User: What surface of the WYL domain-containing protein from Parabacteroides sp. TM07-1AC does this antibody Fv cover?
Target: MRIIAKYGFLPWSRWKILFIGEQTLLPSPDITPEHFYKNCFGIIRDNKQPEKIILKVYKEQVDYVRSLPLHHSQQEVETGDGYAIFQYYIRPSFDFIQQLLWHRENMEVLQPASLRKEVYSILQQLLSRYQ
Starting design: VH: QVQLTESGPGLVAPSQSLSITCTVSGFSLTSYFVHWVRQPPGKGLEWLVVIPMDGNTKYNSALKSRLSISKDNSKSQVFLKMNSLQTDDTAMYYCARDTDESYWGQGTTLTVSS VL: DIELTQSPATLSVTPGDSVSLSCRASQSVYVILHWYQQKSHESPRLLIKYANKHASGIPSRFSGSGSGTDFTLSINSVETEDFGMYFCQQEDGGLLTFGGGTKLEIK

Computed backbone of the complex, before any changes:
Amino acid sequence: MRIIAKYGFLPWSRWKILFIGEQTLLPSPDITPEHFYKNCFGIIRDNKQPEKIILKVYKEQVDYVRSLPLHHSQQEVETGDGYAIFQYYIRPSFDFIQQLLWHRENMEVLQPASLRKEVYSILQQLLSRYQ
Amino acid sequence: QVQLTESGPGLVAPSQSLSITCTVSGFSLTSYFVHWVRQPPGKGLEWLVVIPMDGNTKYNSALKSRLSISKDNSKSQVFLKMNSLQTDDTAMYYCARDTDESYWGQGTTLTVSS
Amino acid sequence: DIELTQSPATLSVTPGDSVSLSCRASQSVYVILHWYQQKSHESPRLLIKYANKHASGIPSRFSGSGSGTDFTLSINSVETEDFGMYFCQQEDGGLLTFGGGTKLEIK
């Protein structure tokens, strides 16, 4: 097992291996994978707490997100011309941020302000590399 | 139909505790956030607390030491408790659902008086 | 914490007039700004969400504009049913802030 952090960077396929191999990393032996990952975007669980996240999704990515929800907490809260707004209750871990960036300019964090600022910082660093 | 209904004691003496219940119908507490908001007579709206789907609450920082919130998903009920009541806690107390359309209860009046 | 300042505190008008209500945030809320109407003895009613989108069933005479720190609710040709209180509200991470309100009253 290459993952050393308590609950961060845990692939789904390694969930049961972590329970067997690293029991001191888990708060309770009767925690289920569903309970453990309930408010995670994927299988990465870090120290961030779940937050209400509002995403604005543009153009053809709207239909993609509708047909393949990013997380079971997804709710569509507004529809406009060429966009829709979705709400989530998830931990904003790095895998969620990777998903945001994967959609490039067609996915925008409206809130929380902390996450919006974090993404902005990443984009500023990226912009500086292309200058 | 989405409905929220607040019920509470109406009149409470200073220094006592408030307990109010919000009973909801037409939606699941496992899918929506619920807020408590109060409005003193003739004044504006003051947000108190939110309980997310997982019950991991956030409080108005000025009132946090006196507030607690919980819910029973199976009974469709949200419970607000406020300790150490003073006369300036007199207000209409509302519960409200968050998301694509904001739904509010009709409110329940609390009067804090000797 | 973010503060929302509404002005004017009171706006006295005759039905048929057009009016604008202001909400200013102490720091940028981008477009996360909502408007509520509250008539006497009623609960707040959502009018405008995300600065400029109508909530369900809201008449077209209501419109919202703005982003960042300065927001406006406009009522084109006020009707008698529009008199009451108007509040702006922002949200960040599930934490809400309301403005102090603007009272729209008959002149």
């Amino acid at each position: 097992m290459r993952i050393i952090a308590k609950y961060g960077f845990l692939p789904w396929s390694r969930w049961k291996i972590l329970f067997i191999g690293e029991q001191t990393l888990l708060p309770s032996p009767d925690i289920t994978p569903e309970h453990f990952y309930k408010n995670c975007f994927g299988i990465i669980r870090d120290n961030k707490q779940p937050e209400k996240i509002i995403l604005k999704v543009y153009k053809e990515q709207v239909d993609y997100v509708r047909s393949l929800p990013l997380h079971h907490s997804q709710q569509e809260v507004e529809t406009g011309d060429g966009y829709a707004i979705f709400q989530y209750y998830i931990r904003p871990s790095f895998d969620f941020i990777q998903q945001l960036l994967w959609h490039r300019e067609n996915m925008e964090v409206l809130q929380p302000a902390s996450l919006r600022k974090e993404v902005y910082s990443i984009l500023q660093q990226l912009l500086s590399r292309y200058q | 139909q989405v409905q929220l209904t607040e019920s509470g004691p109406g009149l409470v003496a200073p220094s006592q505790s408030l307990s109010i219940t919000c009973t909801v119908s037409g939606f699941s507490l496992t899918s929506y956030f619920v807020h408590w908001v109060r409005q003193p007579p003739g004044k504006g709206l003051e947000w108190l607390v939110v309980i997310p789907m997982d019950g991991n609450t956030k409080y108005n920082s000025a009132l946090k030491s006196r507030l607690s919130i919980s819910k029973d998903n199976s009974k469709s009920q949200v419970f607000l408790k406020m300790n150490s009541l003073q006369t300036d806690d007199t207000a209409m107390y509302y519960c409200a659902r968050d998301t694509d359309e904001s739904y509010w209860g009709q409110g329940t009046t609390l009067t804090v008086s000797s | 914490d973010i503060e929302l300042t509404q002005s004017p505190a009171t706006l006295s008008v005759t039905p048929g007039d057009s009016v604008s209500l202001s909400c200013r945030a102490s720091q940028s809320v981008y477009v996360i700004l909502h408007w509520y109407q509250q008539k006497s003895h009623e609960s707040p009613r959502l009018l405008i969400k995300y600065a400029n989108k109508h909530a369900s069933g809201i008449p077209s005479r209501f419109s919202g504009s703005g982003s960042g720190t300065d927001f406006t609710l406009s009522i084109n040709s006020v009707e008698t049913e529009d008199f009451g209180m108007y509040f702006c509200q922002q949200e960040d991470g599930g934490l809400l802030t309301f403005g102090g309100g603007t009272k729209l009253e008959i002149k």

Expert: It covers mainly a set of strands and the start of a helix. The heavy chain lies against the target's Lys52, Gln75, Val77 and Tyr89, while the light chain reaches from target Glu78 across Leu110 and Gln111 to Arg116. Numbering is sequential along each chain. All structures and binding effects here are predictions and may be mistaken.

User: What happens with light V31I, K49S and D92N?

Expert: Predicted binding is essentially unchanged, so the starting design stays. Light Ile31 rests on target Leu110 as valine does, and light Asn92 keeps the hydrogen bond to target Ala113's backbone. Light Ser49 gives up lysine's salt bridge to target Glu78 and its bond to Val77's backbone. A new hydrogen bond from light Lys53 to target Thr79's backbone may compensate.

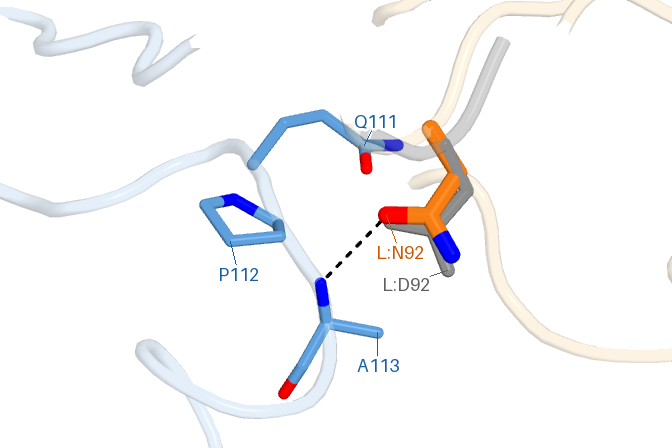
Light D92N beside target Gln111, Pro112 and Ala113, with the old side chain gray, the new one orange and target residues blue. In every panel, a dashed line is a polar contact in that particular model; the text goes by what most predictions agree on, which may be fewer bonds.

User: And heavy F33E with T99G?

Expert: Predicted affinity falls, and both are dropped. Heavy Glu33 forms a salt bridge with target Lys52 but loses phenylalanine's contact with target Tyr89, and heavy Asp54 loses its hydrogen bond to that tyrosine. Heavy Thr99 only grazes the target, so the missing aromatic ring is the likelier cause.

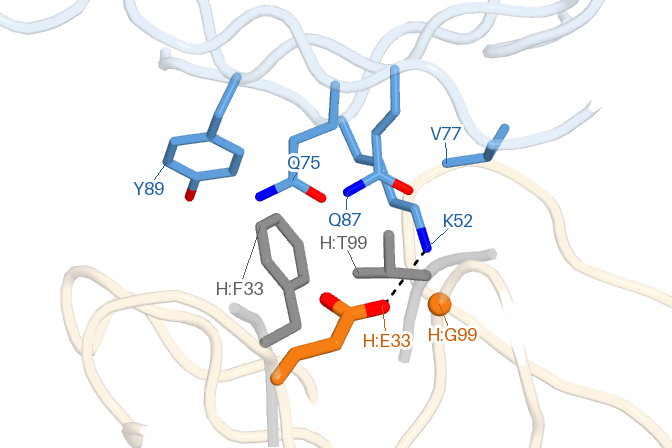
Heavy F33E and T99G near target Lys52, Gln75, Val77, Gln87 and Tyr89.

User: How do light K53F and D92S fare?

Expert: The variant is predicted to bind far more weakly and is discarded. It has no reliable docked position, so its contacts cannot be read. The mutations remove a positive side chain lying against target Glu78 and an aspartate bonded to target Ala113's backbone; either could matter.

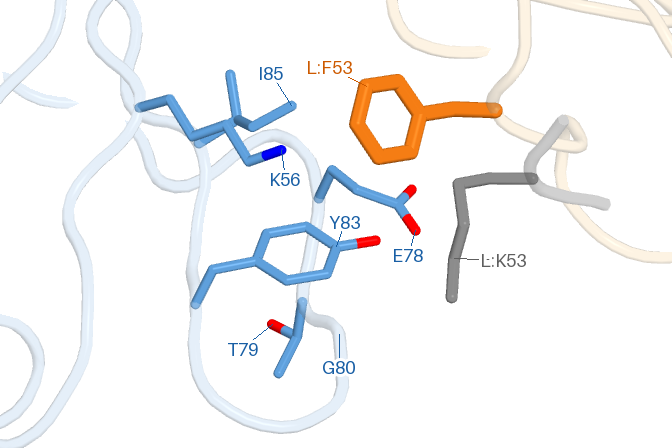
Light K53F near target Lys56, Glu78, Thr79 and Tyr83.

User: What about heavy D98Y with light V31R and Y50S?

Expert: Predicted binding is greatly reduced, so none is kept. No dependable arrangement emerges, but the original roles suggest why. Heavy Asp98 pairs with target Lys52, light Val31 sits on target Leu110, and light Tyr50 covers target Val77, Glu78 and Ile85. The set removes a salt bridge, brings charge to a hydrophobic spot and shrinks a broad ring.

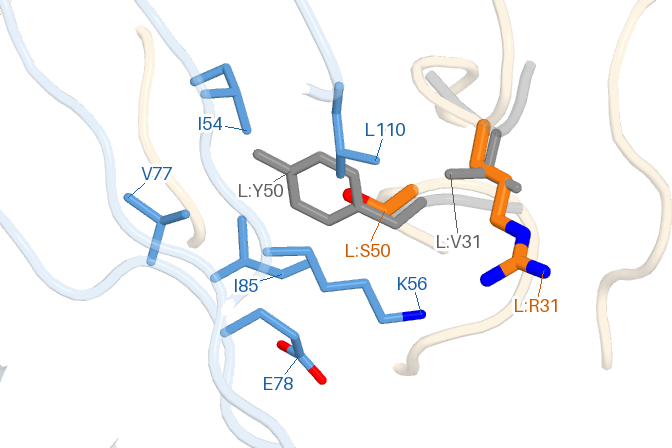
Light Y50S and V31R, overlaid on the earlier design's pose, near target Val77, Glu78, Ile85 and Leu110.

User: Does heavy D100M with light Y30W change anything?

Expert: Predicted affinity holds about level, and the starting design remains. Heavy Met100 leans on target Val77 just as aspartate does. Light Trp30 keeps contact with target Arg116 but loses tyrosine's contacts with target Leu110 and Glu108, including a hydrogen bond. Those may be dispensable, or methionine may offset their loss.

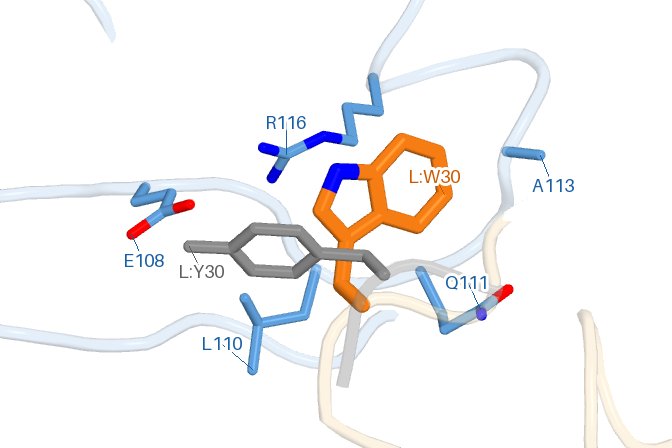
Light Y30W near target Glu108, Leu110 and Arg116.

User: What of heavy P52F and D100R with light V31I?

Expert: Predicted affinity rises, making this the best design so far. Each position keeps its target partner: Tyr89 for heavy Phe52, Val77 for heavy Arg100 and Leu110 for light Ile31. Heavy Lys58 also gains a salt bridge to target Glu51. Phenylalanine offers more packing surface, and arginine may suit the acidic neighborhood of target Glu76 and Glu78, but their shares cannot be separated.

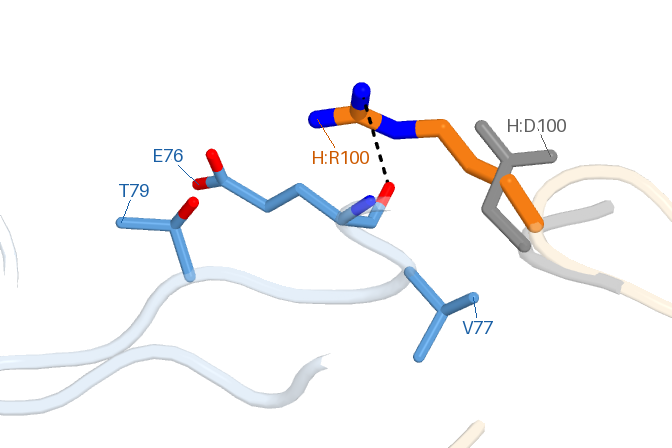
Heavy D100R beside target Glu76, Val77 and Thr79.

User: Building on that, what do heavy T99G and light Y30Q do?

Expert: The pair is computed to be favorable, and both are carried forward. Heavy Gly99 gives up the packing on target Gln75 and hydrogen bond to Gln87 that threonine makes in this background. Light Gln30 trades a hydrogen bond to target Arg116 for contact with Leu110, while still touching the arginine. Light Lys49 regains its bond to target Val77's backbone. The contacts do not clearly explain the gain; smaller side chains may let the loops settle better.

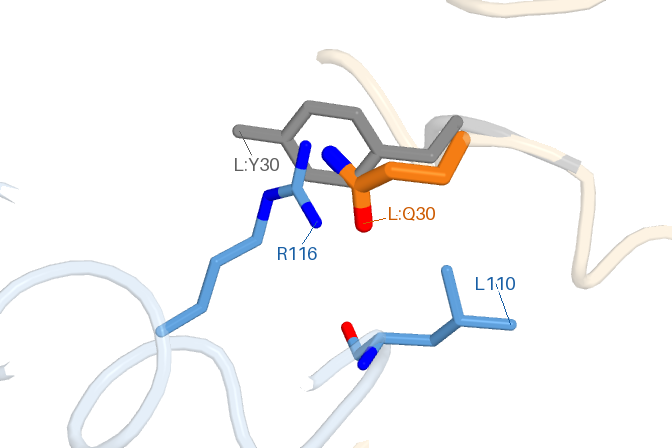
Light Y30Q beside target Leu110 and Arg116.

User: And heavy K58S with light K49N and G93F?

Expert: This variant is predicted to bind more weakly and is set aside. Two salt bridges vanish, from heavy Lys58 to target Glu51 and from light Lys49 to target Glu78, along with backbone bonds to target Val77 and Gln111. Light Phe93 finds contact with target Glu51 and Pro112, apparently too little to compensate.

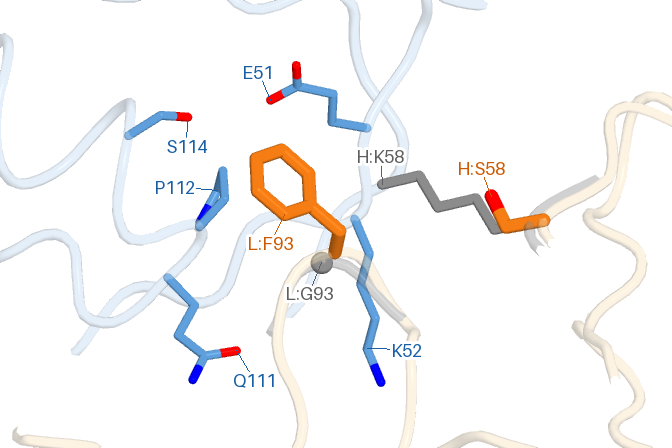
Light G93F and heavy K58S near target Glu51, Lys52, Gln111 and Pro112.

User: What comes of light I32V with G93Y?

Expert: Predicted binding is improved, and this becomes the best design so far. Light Val32 keeps isoleucine's contacts with target Ile54, Leu110 and Gln111. Light Tyr93 gives up glycine's bond to target Gln111, but lies along Pro112, Ala113 and Ser114 and hydrogen-bonds to Ser114's backbone. Heavy Asp54 gains a bond to target Asn39, while light Glu91 packs less against target Lys52. Tyrosine's combination of ring and hydroxyl plausibly helps, though it is not tested alone.

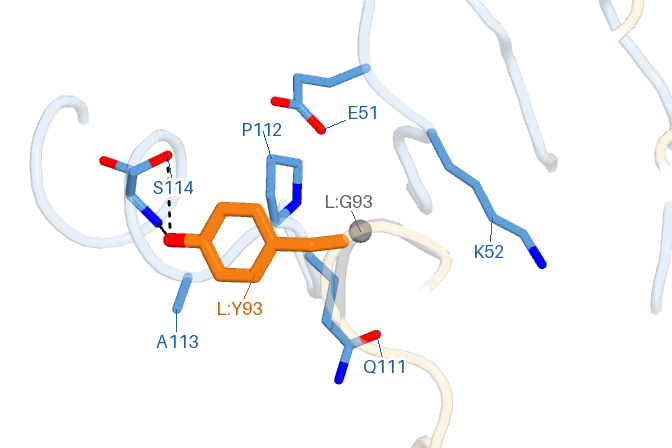
Light G93Y near target Gln111, Pro112, Ala113 and Ser114.

User: How about heavy Y32K, D54L and G99L?

Expert: Predicted affinity falls sharply, and the set is rejected. The complex is too uncertain to inspect. Heavy Tyr32 normally rests on target Gln75, and heavy Asp54 hydrogen-bonds to target Asn39 and Tyr89, which a leucine side chain cannot do. Heavy Leu99 might also crowd the space near target Gln75 and Val77.

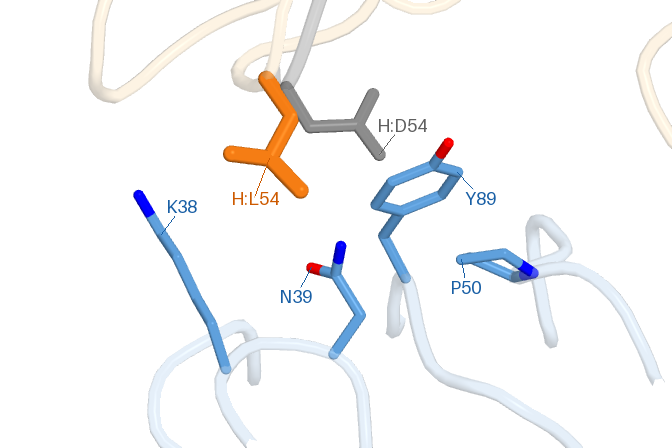
Heavy D54L, overlaid on the earlier design's pose, near target Lys38, Asn39, Pro50 and Tyr89.

User: And heavy D54L paired with light Y50R?

Expert: That is computed to be strongly unfavorable, so neither stays. Again no trustworthy placement appears. Besides removing heavy Asp54's hydrogen-bonding group, it replaces the light-chain ring over target Val77 and Ile85 with a flexible, charged side chain. Any attraction to nearby target Glu78 seems insufficient.

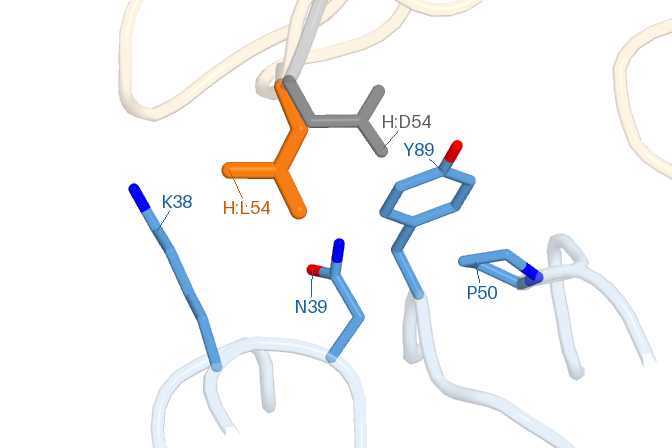
Heavy D54L, placed on the earlier design's pose, beside target Asn39 and Tyr89.

User: What happens with heavy S31W and light Y50N and D92K?

Expert: Predicted binding is much reduced, and all three are dropped. Heavy Trp31 keeps the backbone bond to target Gln75, while light Lys92 touches target Ala113 without bonding to it. Light Asn50 hydrogen-bonds to target Glu78 but leaves Val77 and Ile85. Light Lys53 gains a bond to target Thr79, yet light Lys49 loses its salt bridge, and light Gln30 and Val32 slip off target Leu110 and Ile54 respectively. Losing the tyrosine may loosen the whole light-chain face.

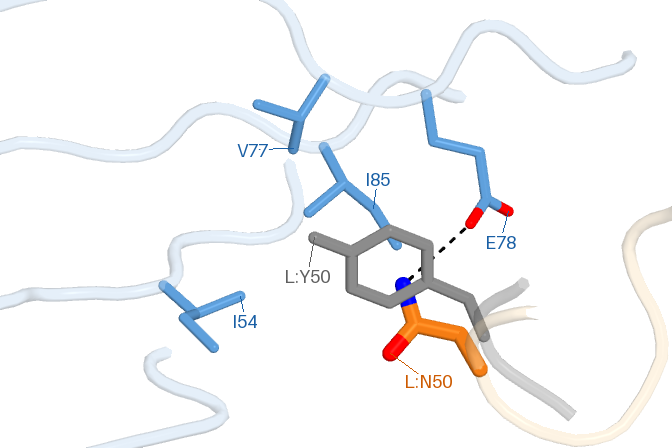
Light Y50N near target Ile54, Val77, Glu78 and Ile85.

User: What about heavy F33Q and D98L with light V32N?

Expert: The variant is predicted to bind much more weakly and goes no further. Its docking is unresolved, so any explanation is tentative. Target Lys52 loses both the ring of heavy Phe33 and the charge of heavy Asp98, while light Asn32 brings a polar group to the position facing target Ile54 and Leu110.

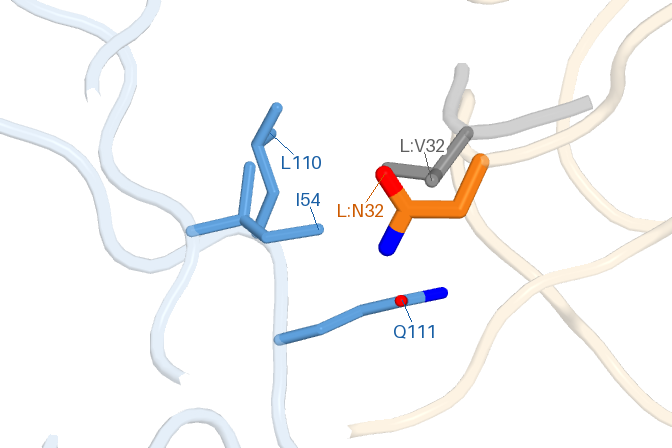
Light V32N, overlaid on the earlier design's pose, near target Ile54, Leu110 and Gln111.

User: And heavy D54V with light K49R and E91L?

Expert: Predicted affinity falls steeply, leaving the best design so far in place. There is no credible complex to examine. Heavy Val54 cannot make aspartate's hydrogen bonds, and light Leu91 cannot make glutamate's salt bridge to target Lys52. Light Arg49 preserves the positive charge, so the two lost acids are the likelier culprits.

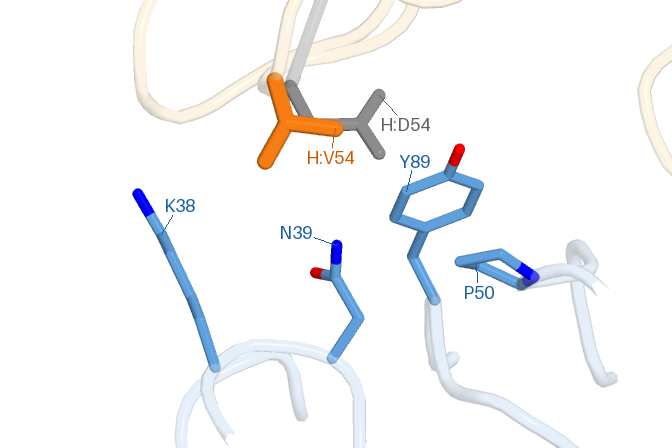
Heavy D54V, overlaid on the earlier design's pose, near target Asn39, Pro50 and Tyr89.

User: How do light N52S, Y93A and L96W turn out?

Expert: They are computed to be unfavorable and are not kept. Light positions 52 and 96 have little or no target contact either way. Light Ala93 loses tyrosine's packing and its bond to target Ser114, and other contacts with target Asn39, Ile54 and Gln75 fade. This supports a role for the tyrosine, though indirect effects of the other mutations remain possible.

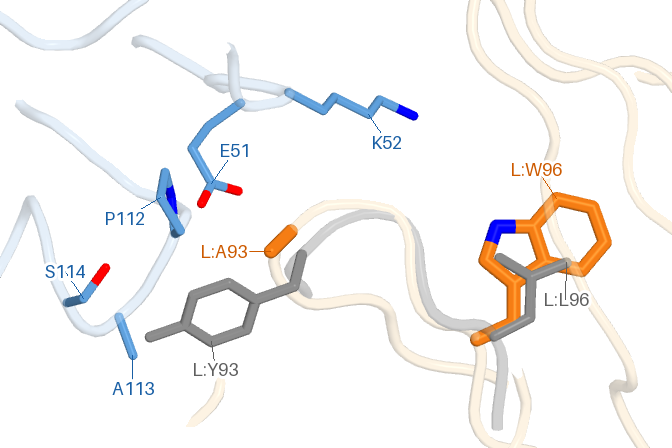
Light Y93A and L96W near target Glu51, Lys52, Pro112, Ala113 and Ser114.

User: What do light Q30E and K53V do?

Expert: Predicted binding is reduced, so both are discarded. Light Glu30 forms a salt bridge with target Arg116, but leaves Leu110 and approaches the like-charged target Glu108. Light Val53 still touches target Glu78, without lysine's complementary charge. Heavy Arg100 gains contact with that glutamate, while light Val32 and Tyr93 lose target Ile54 and Ala113 respectively. Repulsion and looser packing probably outweigh the new bridge.

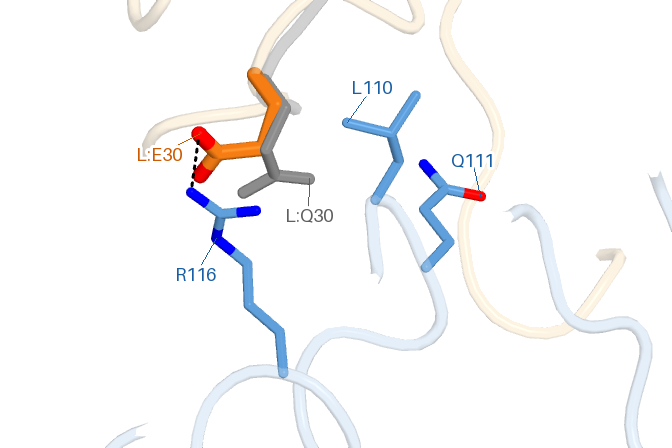
Light Q30E near target Leu110, Gln111 and Arg116.

User: Which design is best overall?

Expert: The one carrying heavy P52F, T99G and D100R with light Y30Q, V31I, I32V and G93Y. It is predicted to bind far more tightly than the start, with a confidently modelled interface.
Final design: VH: QVQLTESGPGLVAPSQSLSITCTVSGFSLTSYFVHWVRQPPGKGLEWLVVIFMDGNTKYNSALKSRLSISKDNSKSQVFLKMNSLQTDDTAMYYCARDGRESYWGQGTTLTVSS VL: DIELTQSPATLSVTPGDSVSLSCRASQSVQIVLHWYQQKSHESPRLLIKYANKHASGIPSRFSGSGSGTDFTLSINSVETEDFGMYFCQQEDYGLLTFGGGTKLEIK

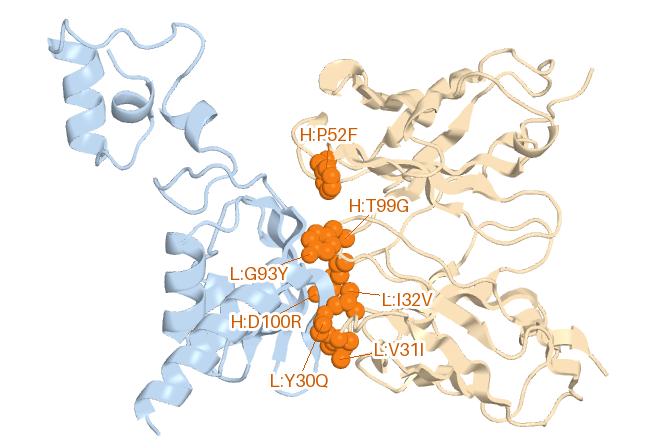
The final complex, with the target pale blue, the binder pale orange and side chains that differ from the start as orange spheres.

User: So what does this target want from a binder?

Expert: Because the mutations come in groups, single-position lessons are inferences. The predictions favor aromatic rings at heavy 33 and 52 against target Tyr89, and tyrosines at light 50 over target Val77 and Ile85 and at light 93 along target Pro112 to Ser114. Compact hydrophobic residues at light 31 and 32 suit the patch around target Leu110.

They also favor matched charges: heavy Asp98 and light Glu91 for target Lys52, heavy Lys58 for target Glu51, and light Lys49 and Lys53 near target Glu78, although Lys49 can be lost in one combination without a net cost. Heavy Arg100 ends up hydrogen-bonded to target Thr79 and Glu76's backbone, heavy Asp54 to target Asn39 and Tyr89, and light Asp92 to target Ala113's backbone.

The changes to avoid are hydrophobic replacements for the acids at heavy 54, heavy 98 and light 91, polar replacements for heavy Phe33 or light Tyr50, and a negative charge at light 30, close to target Glu108.